Designing a nanobody against an HTH cro/C1-type domain-containing protein from Alphaproteobacteria

Target sequence: MALFFDRQWFEEKLAERELNQRILAAAAGMSEAELALAFKDQRELSAEEVGIFADLLGVPAAEIADRAGISTPVPGQGDLTGRLLALEKKVAALEAEIARLKGR

Starting nanobody, numbered sequentially along the chain: QVQLVESGGGSVQAGGSLRLSCAASGNTSSLHRMGWFRQGPGKEREGVASIRISDSYTYYTDSVKGRFTISQDNAKNTIYLQMNSLKPEDTAMYFCAGQVYIRTPDYFYFEWRYWGRGTQVTVSS

Backbone model:
Amino acid sequence: MALFFDRQWFEEKLAERELNQRILAAAAGMSEAELALAFKDQRELSAEEVGIFADLLGVPAAEIADRAGISTPVPGQGDLTGRLLALEKKVAALEAEIARLKGR
Amino acid sequence: QVQLVESGGGSVQAGGSLRLSCAASGNTSSLHRMGWFRQGPGKEREGVASIRISDSYTYYTDSVKGRFTISQDNAKNTIYLQMNSLKPEDTAMYFCAGQVYIRTPDYFYFEWRYWGRGTQVTVSS
Repeated sequence: MALFFDRQWFEEKLAERELNQRILAAAAGMSEAELALAFKDQRELSAEEVGIFADLLGVPAAEIADRAGISTPVPGQGDLTGRLLALEKKVAALEAEIARLKGR
Repeated sequence: QVQLVESGGGSVQAGGSLRLSCAASGNTSSLHRMGWFRQGPGKEREGVASIRISDSYTYYTDSVKGRFTISQDNAKNTIYLQMNSLKPEDTAMYFCAGQVYIRTPDYFYFEWRYWGRGTQVTVSS
């Protein structure tokens, strides 16, 4: 299991990007409950989730893996198709959050 | 290969302090982080604190923040864990560990690969 999830670092990175945990969960295809478990160091991120966190927070995937304390191998860089799909997921998640905020 | 040797464990009354040391030898330049883990009776092993060797960046699990301090002396390839305000729930076998960062053309990963034998810390009420 993940051993050293640095919750404070992730919270600071989210704030710097003007994001929140709900948007992060949506972009990564996680429920808010699943994300909460990861932030409590009770659920290890998958390799796909590491990549999405990296793209959303604007840092290298290795930094996410290091800060999340995961041991799972993460595919190397250079997969442009995978990065495009991750960006499309980010846009959809942001559009959904904007729609939710407008309906408040 | 890296060998890790812990020292400094023992028995102490609640509220007391102990300082653990872990000396690393061998190919220590391969280490990305070093850290302390602990395992209490009937419990799973849990992380306590870690330090990134390159820049001394530290992380602590919530239950020890403000009470424990991890540090390193790079000249001696040694890390320390200063444990203050000890509580009975801190009773555990404490293990030093070394983490490697591995990259291949196809993937990368982090692995807590090297482990010491452990040193017992017992905190009595």

All structures and binding effects described here are computational predictions, with no experimental measurement behind them.

What happens when Q99E places an acid in the nanobody's CDR3?

Result: the modelled interface deteriorates. Gln99 only grazes the target's Asp66, and Glu99 brings a negative charge close to that same acidic side chain. Repulsion is the likely cause, and the starting design remains the reference for comparison.

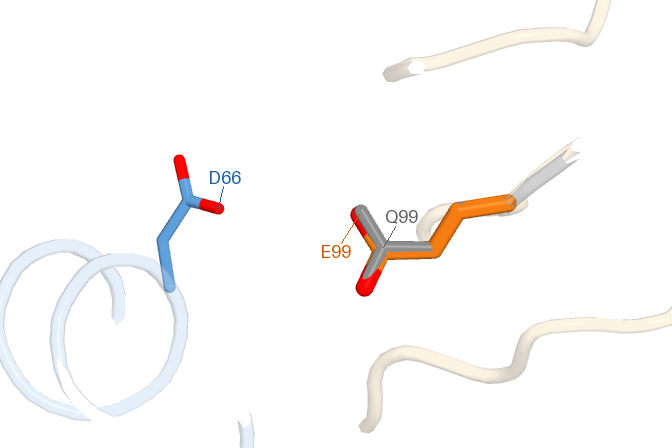
Q99E near Asp66, with the old binder overlaid on the new pose, the old side chain gray, the new one orange and target residues blue. Each close-up shows one of several predicted models, with close polar atoms joined by dashes; the text follows the consensus of the predictions, so the two can differ.

Can histidine stand in for another CDR3 ring, as in F108H?

Result: the mutation is predicted to weaken binding greatly. Phe108 packs against the target's helical Ala61, Ala62 and Ala65 and against Val74 in a loop. His108 keeps the backbone hydrogen bond to Val74 but trades that packing for contact with Gly76, while the binder's Arg33 ends up near the target's like-charged Arg67. A polar ring probably suits this hydrophobic patch poorly.

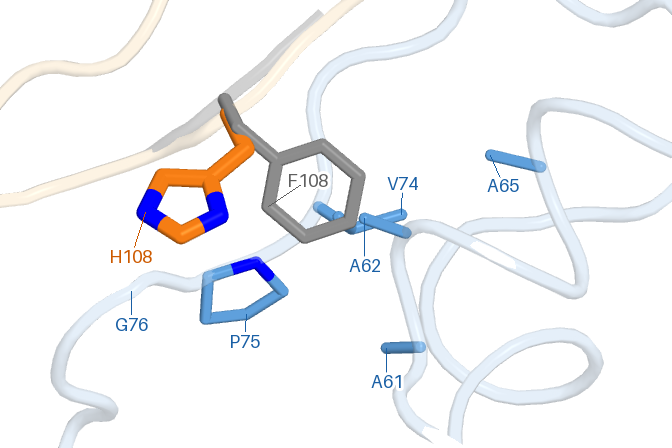
F108H with target residues Ala61, Ala62, Ala65 and Val74 to Gly76.

How does the design respond when Y57A removes a ring from CDR2?

Result: predicted binding is about the same, so the reference keeps Tyr57. The tyrosine hydrogen-bonds to the target's Asp6 and Arg67 and packs on Arg67, which alanine hardly reaches. The binder's Tyr59 also loses a hydrogen bond to the target's Phe5 backbone, and Arg33 again nears Arg67. The lost contacts apparently contribute little on balance.

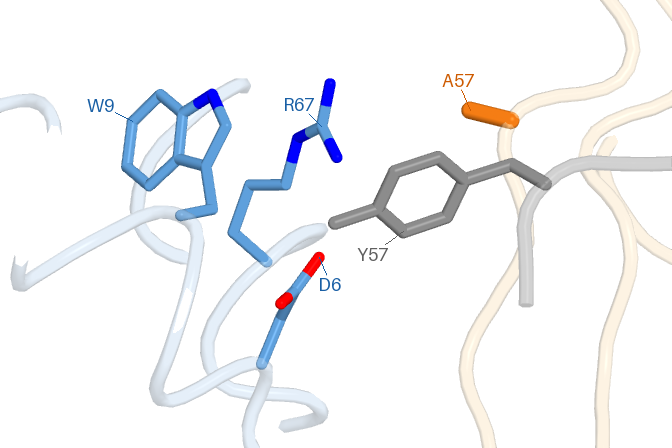
Y57A with the target's Asp6, Trp9 and Arg67.

What follows when S50A takes a hydroxyl out of CDR2?

Result: the modelled interface deteriorates. Serine and alanine both pack on the target's Phe4. Elsewhere, the binder's Arg33 gains a hydrogen bond to the target's Asp66 backbone, while Tyr57 stops packing on Arg67 and Tyr59 loses its bond to Phe5. Similar losses were tolerated in the previous round, so the contacts do not clearly explain this outcome.

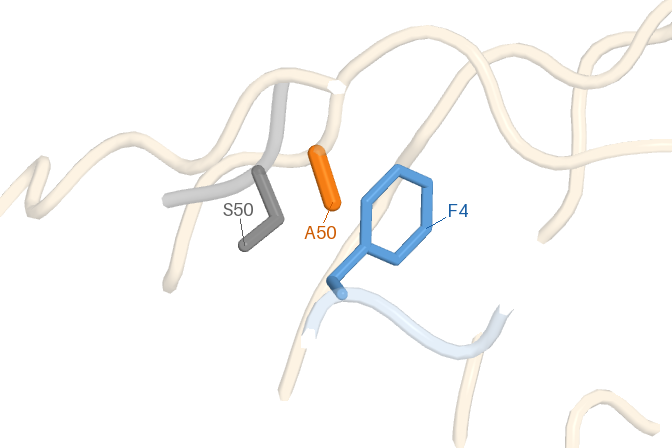
S50A beside the target's Phe4.

What if F108G removes the side chain at binder position 108 entirely?

Result: predicted binding is much weaker. The complex no longer has a reliable modelled pose, so no new contacts can be described. Glycine has nothing to lay against the target's alanines and Val74, and it may also loosen CDR3.

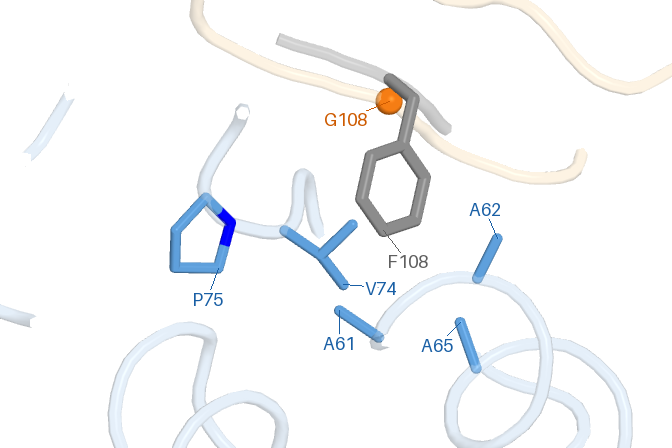
F108G with the target's Ala61, Ala62, Ala65, Val74 and Pro75.

How does Y59L, an aromatic-to-aliphatic change in CDR2, fare?

Result: the modelled interface improves, and this design becomes the reference. Tyr59 packs along the target's Phe4, Phe5 and Asp6 and hydrogen-bonds to the Phe5 backbone. Leu59 keeps only the packing on Phe4 and Asp6. It may fit this stretch more comfortably than a rigid ring, though the contacts alone do not explain the gain.

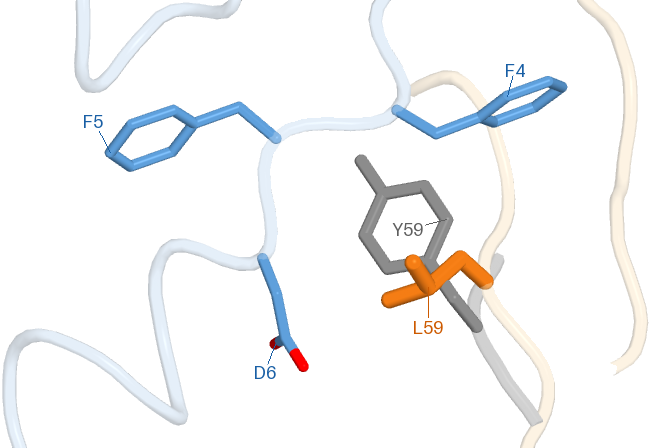
Y59L against the target's Phe4, Phe5 and Asp6.

With Leu59 in place, what does R33S do in CDR1?

Result: it is predicted to weaken binding. The binder's Arg33 forms a salt bridge with the target's Asp66, whereas Ser33 makes no stable contact with the target. Together with Q99E, this suggests that Asp66 favors positive neighbors and disfavors negative ones.

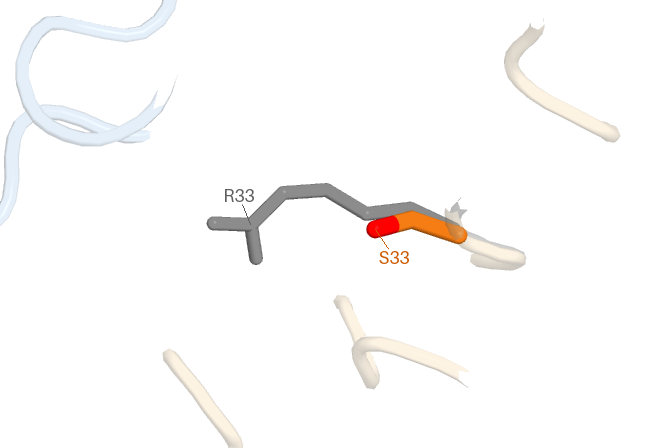
R33S, with the old binder overlaid on the new pose and no target residue near enough to draw.

What does a long, charged side chain do at binder position 50, in S50R?

Result: the modelled interface deteriorates sharply. Arg50 packs on the target's Phe4, as serine does, and adds a hydrogen bond to its backbone, so no lost contact accounts for the drop. Arginine may be too bulky or too costly to bury here. Since alanine also fared worse, the position seems to prefer a side chain that is both small and polar.

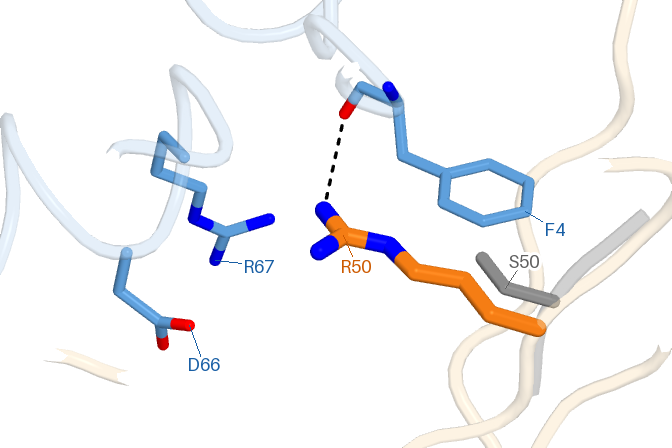
S50R with the target's Phe4, Asp66 and Arg67.

What comes of exchanging a CDR3 ring for an amide in Y109Q?

Result: the mutation is predicted to strengthen binding, and the reference now carries Y59L+Y109Q. Tyr109 packs only on the target's Pro73. Gln109 keeps that contact, packs on Thr72 and hydrogen-bonds to the Ser71 backbone, while the neighboring binder residue Phe110 gains packing on Ala62. A flexible amide plausibly suits a loop with backbone groups available for pairing.

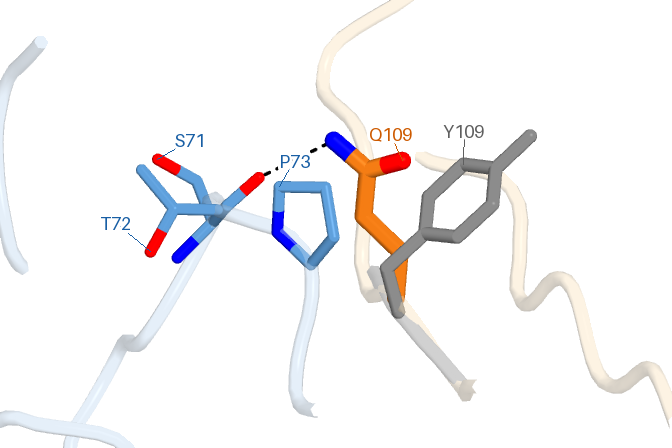
Y109Q along the target's Ser71, Thr72 and Pro73.

What does L59R do, putting a positive charge beside the target's Asp6?

Result: predicted binding barely changes, and Leu59 stays. Arg59 retains the packing on the target's Phe4 and Asp6, forms a salt bridge with Asp6 and hydrogen-bonds to the Phe5 backbone. The binder's Arg33 also bonds to the Asp66 backbone, and Tyr57 packs on Arg67. The cost of taking charged groups out of water may cancel these gains.

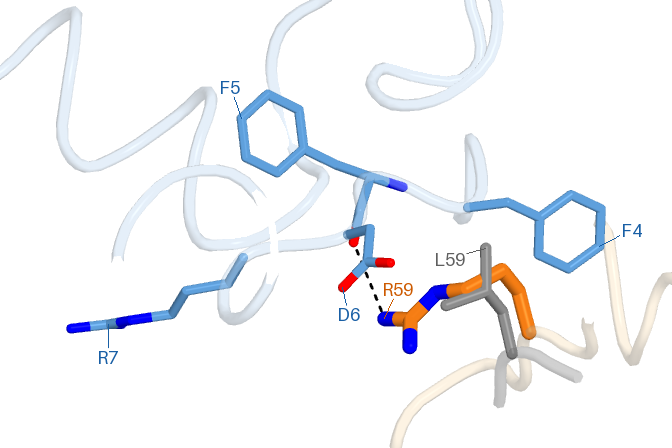
L59R with target residues Phe4 to Arg7.

How does a larger ring in CDR3 behave, as in F110W?

Result: the modelled interface is about as good as before, and Phe110 is retained. Both rings pack on Ala62, Ala65 and Asp66 of the target helix. Trp110 adds a hydrogen bond to the Ala62 backbone, but the binder's Arg52 loses its salt bridge with Asp66, so the changes may offset each other.

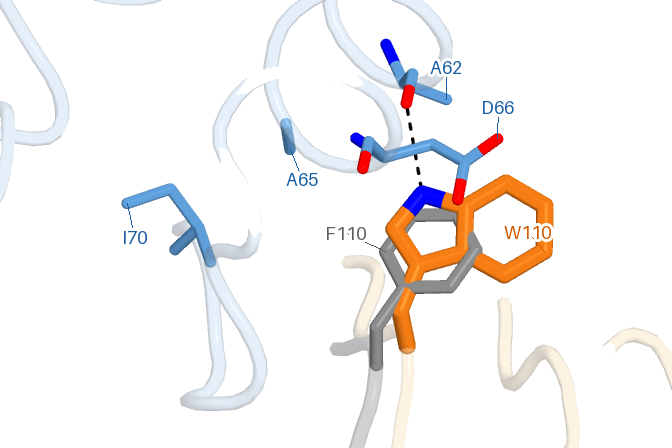
F110W with the target's Ala62, Ala65, Asp66 and Ile70.

What happens if L59Y restores the original tyrosine now that Gln109 is present?

Result: the reversal is predicted to weaken binding. Tyr59 regains its packing and backbone hydrogen bond at the target's Phe5 and also bonds to Asp41, while the binder's Tyr57 packs on Arg67. Even so, leucine is preferred with either residue at position 109. A richer set of contacts does not necessarily mean a better modelled fit.

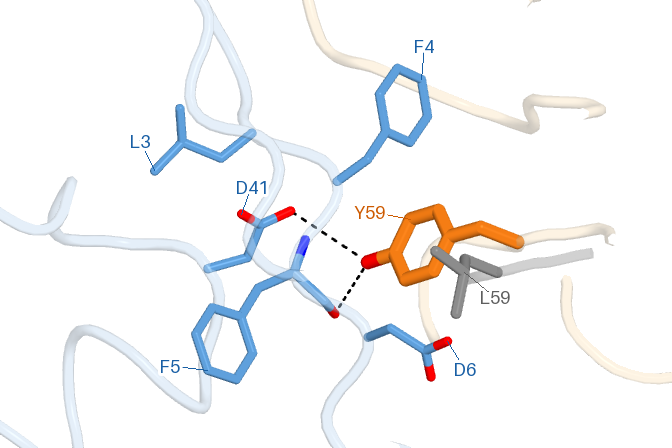
L59Y with target residues Leu3 to Asp6 and Asp41.

Can leucine take the place of the ring at binder position 110, in F110L?

Result: the modelled interface deteriorates. Leu110 still packs on the target's Ala65 and Asp66 but loses Ala62, and the binder's Gln109 loses its packing on Thr72. Hydrophobicity alone seems insufficient here, perhaps because a broad ring covers more of the helix.

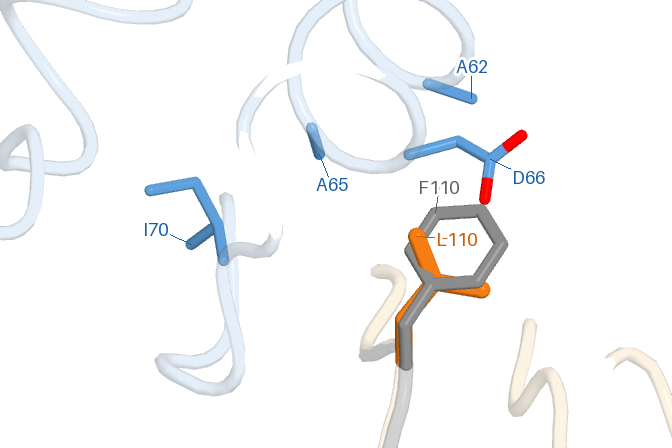
F110L with the target's Ala62, Ala65, Asp66 and Ile70.

How does the same exchange fare two residues earlier, in F108L?

Result: predicted binding holds level, and the reference keeps Phe108. Leu108 preserves the packing on the target's Ala61, Ala62 and Val74 and the backbone bond to Val74, giving up Ala65 while reaching Gln77. The binder's Arg103 also packs on the target's Asp79. Set beside histidine and glycine, this suggests that position 108 needs hydrophobic bulk, aromatic or not.

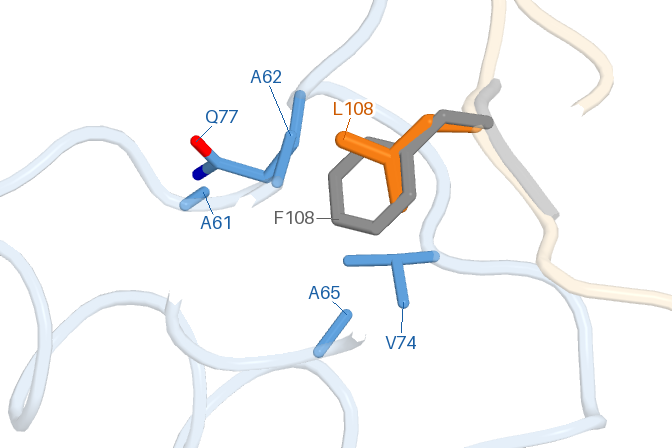
F108L with the target's Ala61, Ala62, Ala65, Val74 and Gln77, the old binder overlaid on the new pose.

What is the effect of D106L, which turns a CDR3 acid into a hydrophobic residue?

Result: the modelled interface is essentially unchanged, so Asp106 stays. Either residue meets the target through a backbone-to-backbone hydrogen bond with Gly76, which does not call on the side chain.

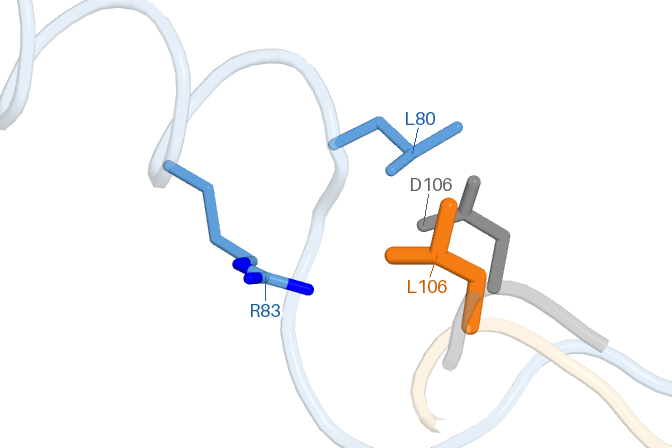
D106L with the target's Leu80 and Arg83.

How does a small amide perform at binder position 110, in F110N?

Result: it is predicted to weaken binding substantially. Where phenylalanine rests on the target's Ala62, Ala65 and Asp66, Asn110 merely brushes Ala65, Asp66, Ile70 and Ser71. It is probably too short and polar to cover this largely nonpolar surface.

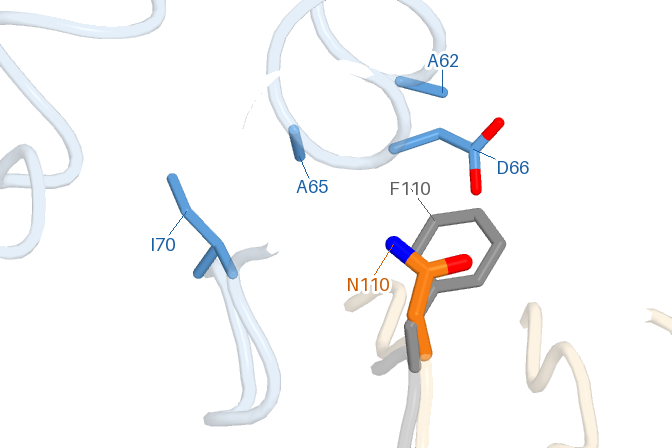
F110N with the target's Ala62, Ala65, Asp66 and Ile70.

And what if F110Y adds a hydroxyl to the ring instead?

Result: there is no appreciable change in predicted binding, and Phe110 remains. Tyr110 keeps the packing on the target's Ala62, Ala65 and Asp66 and adds a hydrogen bond to the Ala62 backbone. As with tryptophan, that bond brings no net gain, which points to the ring as the important feature.

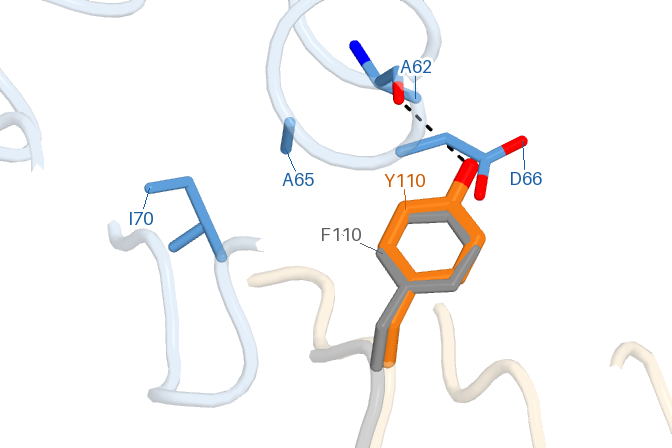
F110Y with the target's Ala62, Ala65, Asp66 and Ile70.

What does F110G do by leaving only backbone at this position?

Result: the modelled interface deteriorates markedly. The ring's packing disappears, and Gly110 forms a backbone hydrogen bond with the target's Ile70. The binder's Tyr101 now bonds to the Ala62 backbone and packs on Asp66, and Arg103 packs on Ala62. CDR3 appears to rearrange without making up for the missing ring.

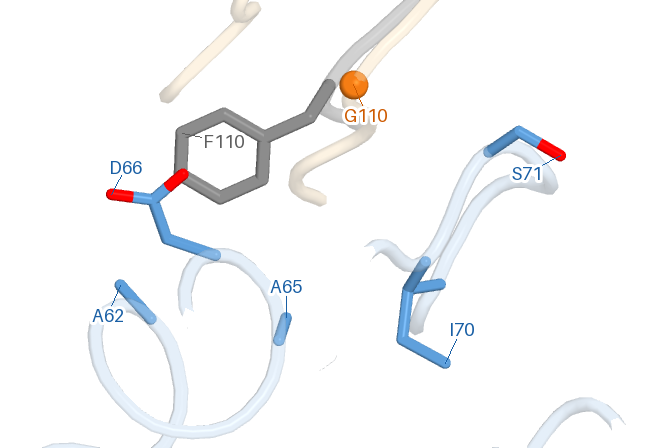
F110G with the target's Ala62, Ala65, Asp66, Ile70 and Ser71.

How does glycine fare at binder position 106, in D106G?

Result: predicted binding stays much the same, and the reference is unchanged. Gly106 makes the same backbone hydrogen bond to the target's Gly76 as aspartate and leucine do, supporting the view that the side chain matters little.

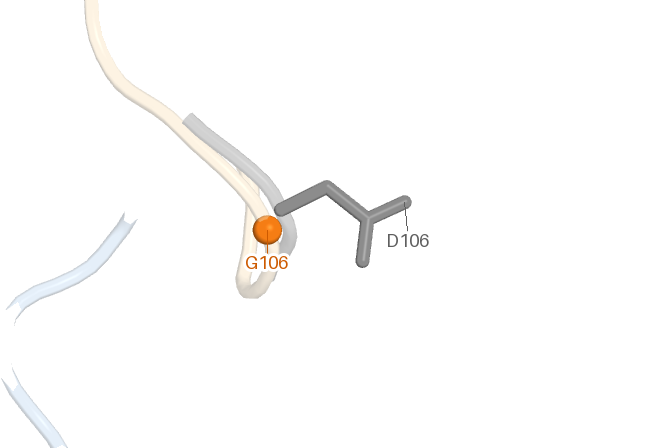
D106G, with no target residue close enough to be shown.

The best design overall carries Y59L+Y109Q. Its interface is modelled with confidence, and it is predicted to bind far better than the starting nanobody.

Final sequence: QVQLVESGGGSVQAGGSLRLSCAASGNTSSLHRMGWFRQGPGKEREGVASIRISDSYTLYTDSVKGRFTISQDNAKNTIYLQMNSLKPEDTAMYFCAGQVYIRTPDYFQFEWRYWGRGTQVTVSS

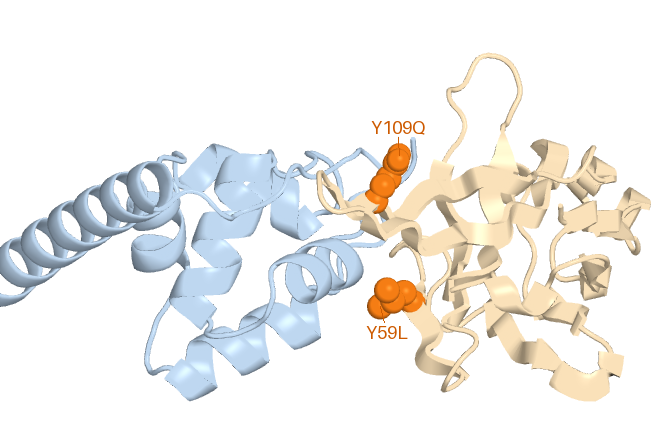
The whole final complex, with the target pale blue, the binder pale orange and the side chains changed by Y59L+Y109Q as orange spheres.

What, then, does this target want from a binder? The predictions favor hydrophobic cover from CDR3 over the target's Ala61, Ala62, Ala65 and Val74. Binder position 108 needs a bulky nonpolar side chain such as phenylalanine or leucine, and position 110 an aromatic one, whether phenylalanine, tyrosine or tryptophan. Between them, glutamine is preferred to tyrosine against the target's Ser71 to Pro73.

Around the target's Asp66, the predictions favor keeping the salt bridge from the binder's Arg33. His32 and Arg52 also contact Asp66, though neither was mutated. At the target's Phe4, where the binder's Phe37 and Trp112 also pack, serine is favored at position 50, and leucine or arginine over tyrosine at position 59. Binder positions 57 and 106 tolerate the replacements tried.

The changes to avoid, by these predictions, are an acid at binder position 99, serine at 33, alanine or especially arginine at 50, histidine or glycine at 108, and loss of the ring at 110. An extra hydrogen bond or salt bridge is not in itself a reason to expect tighter binding.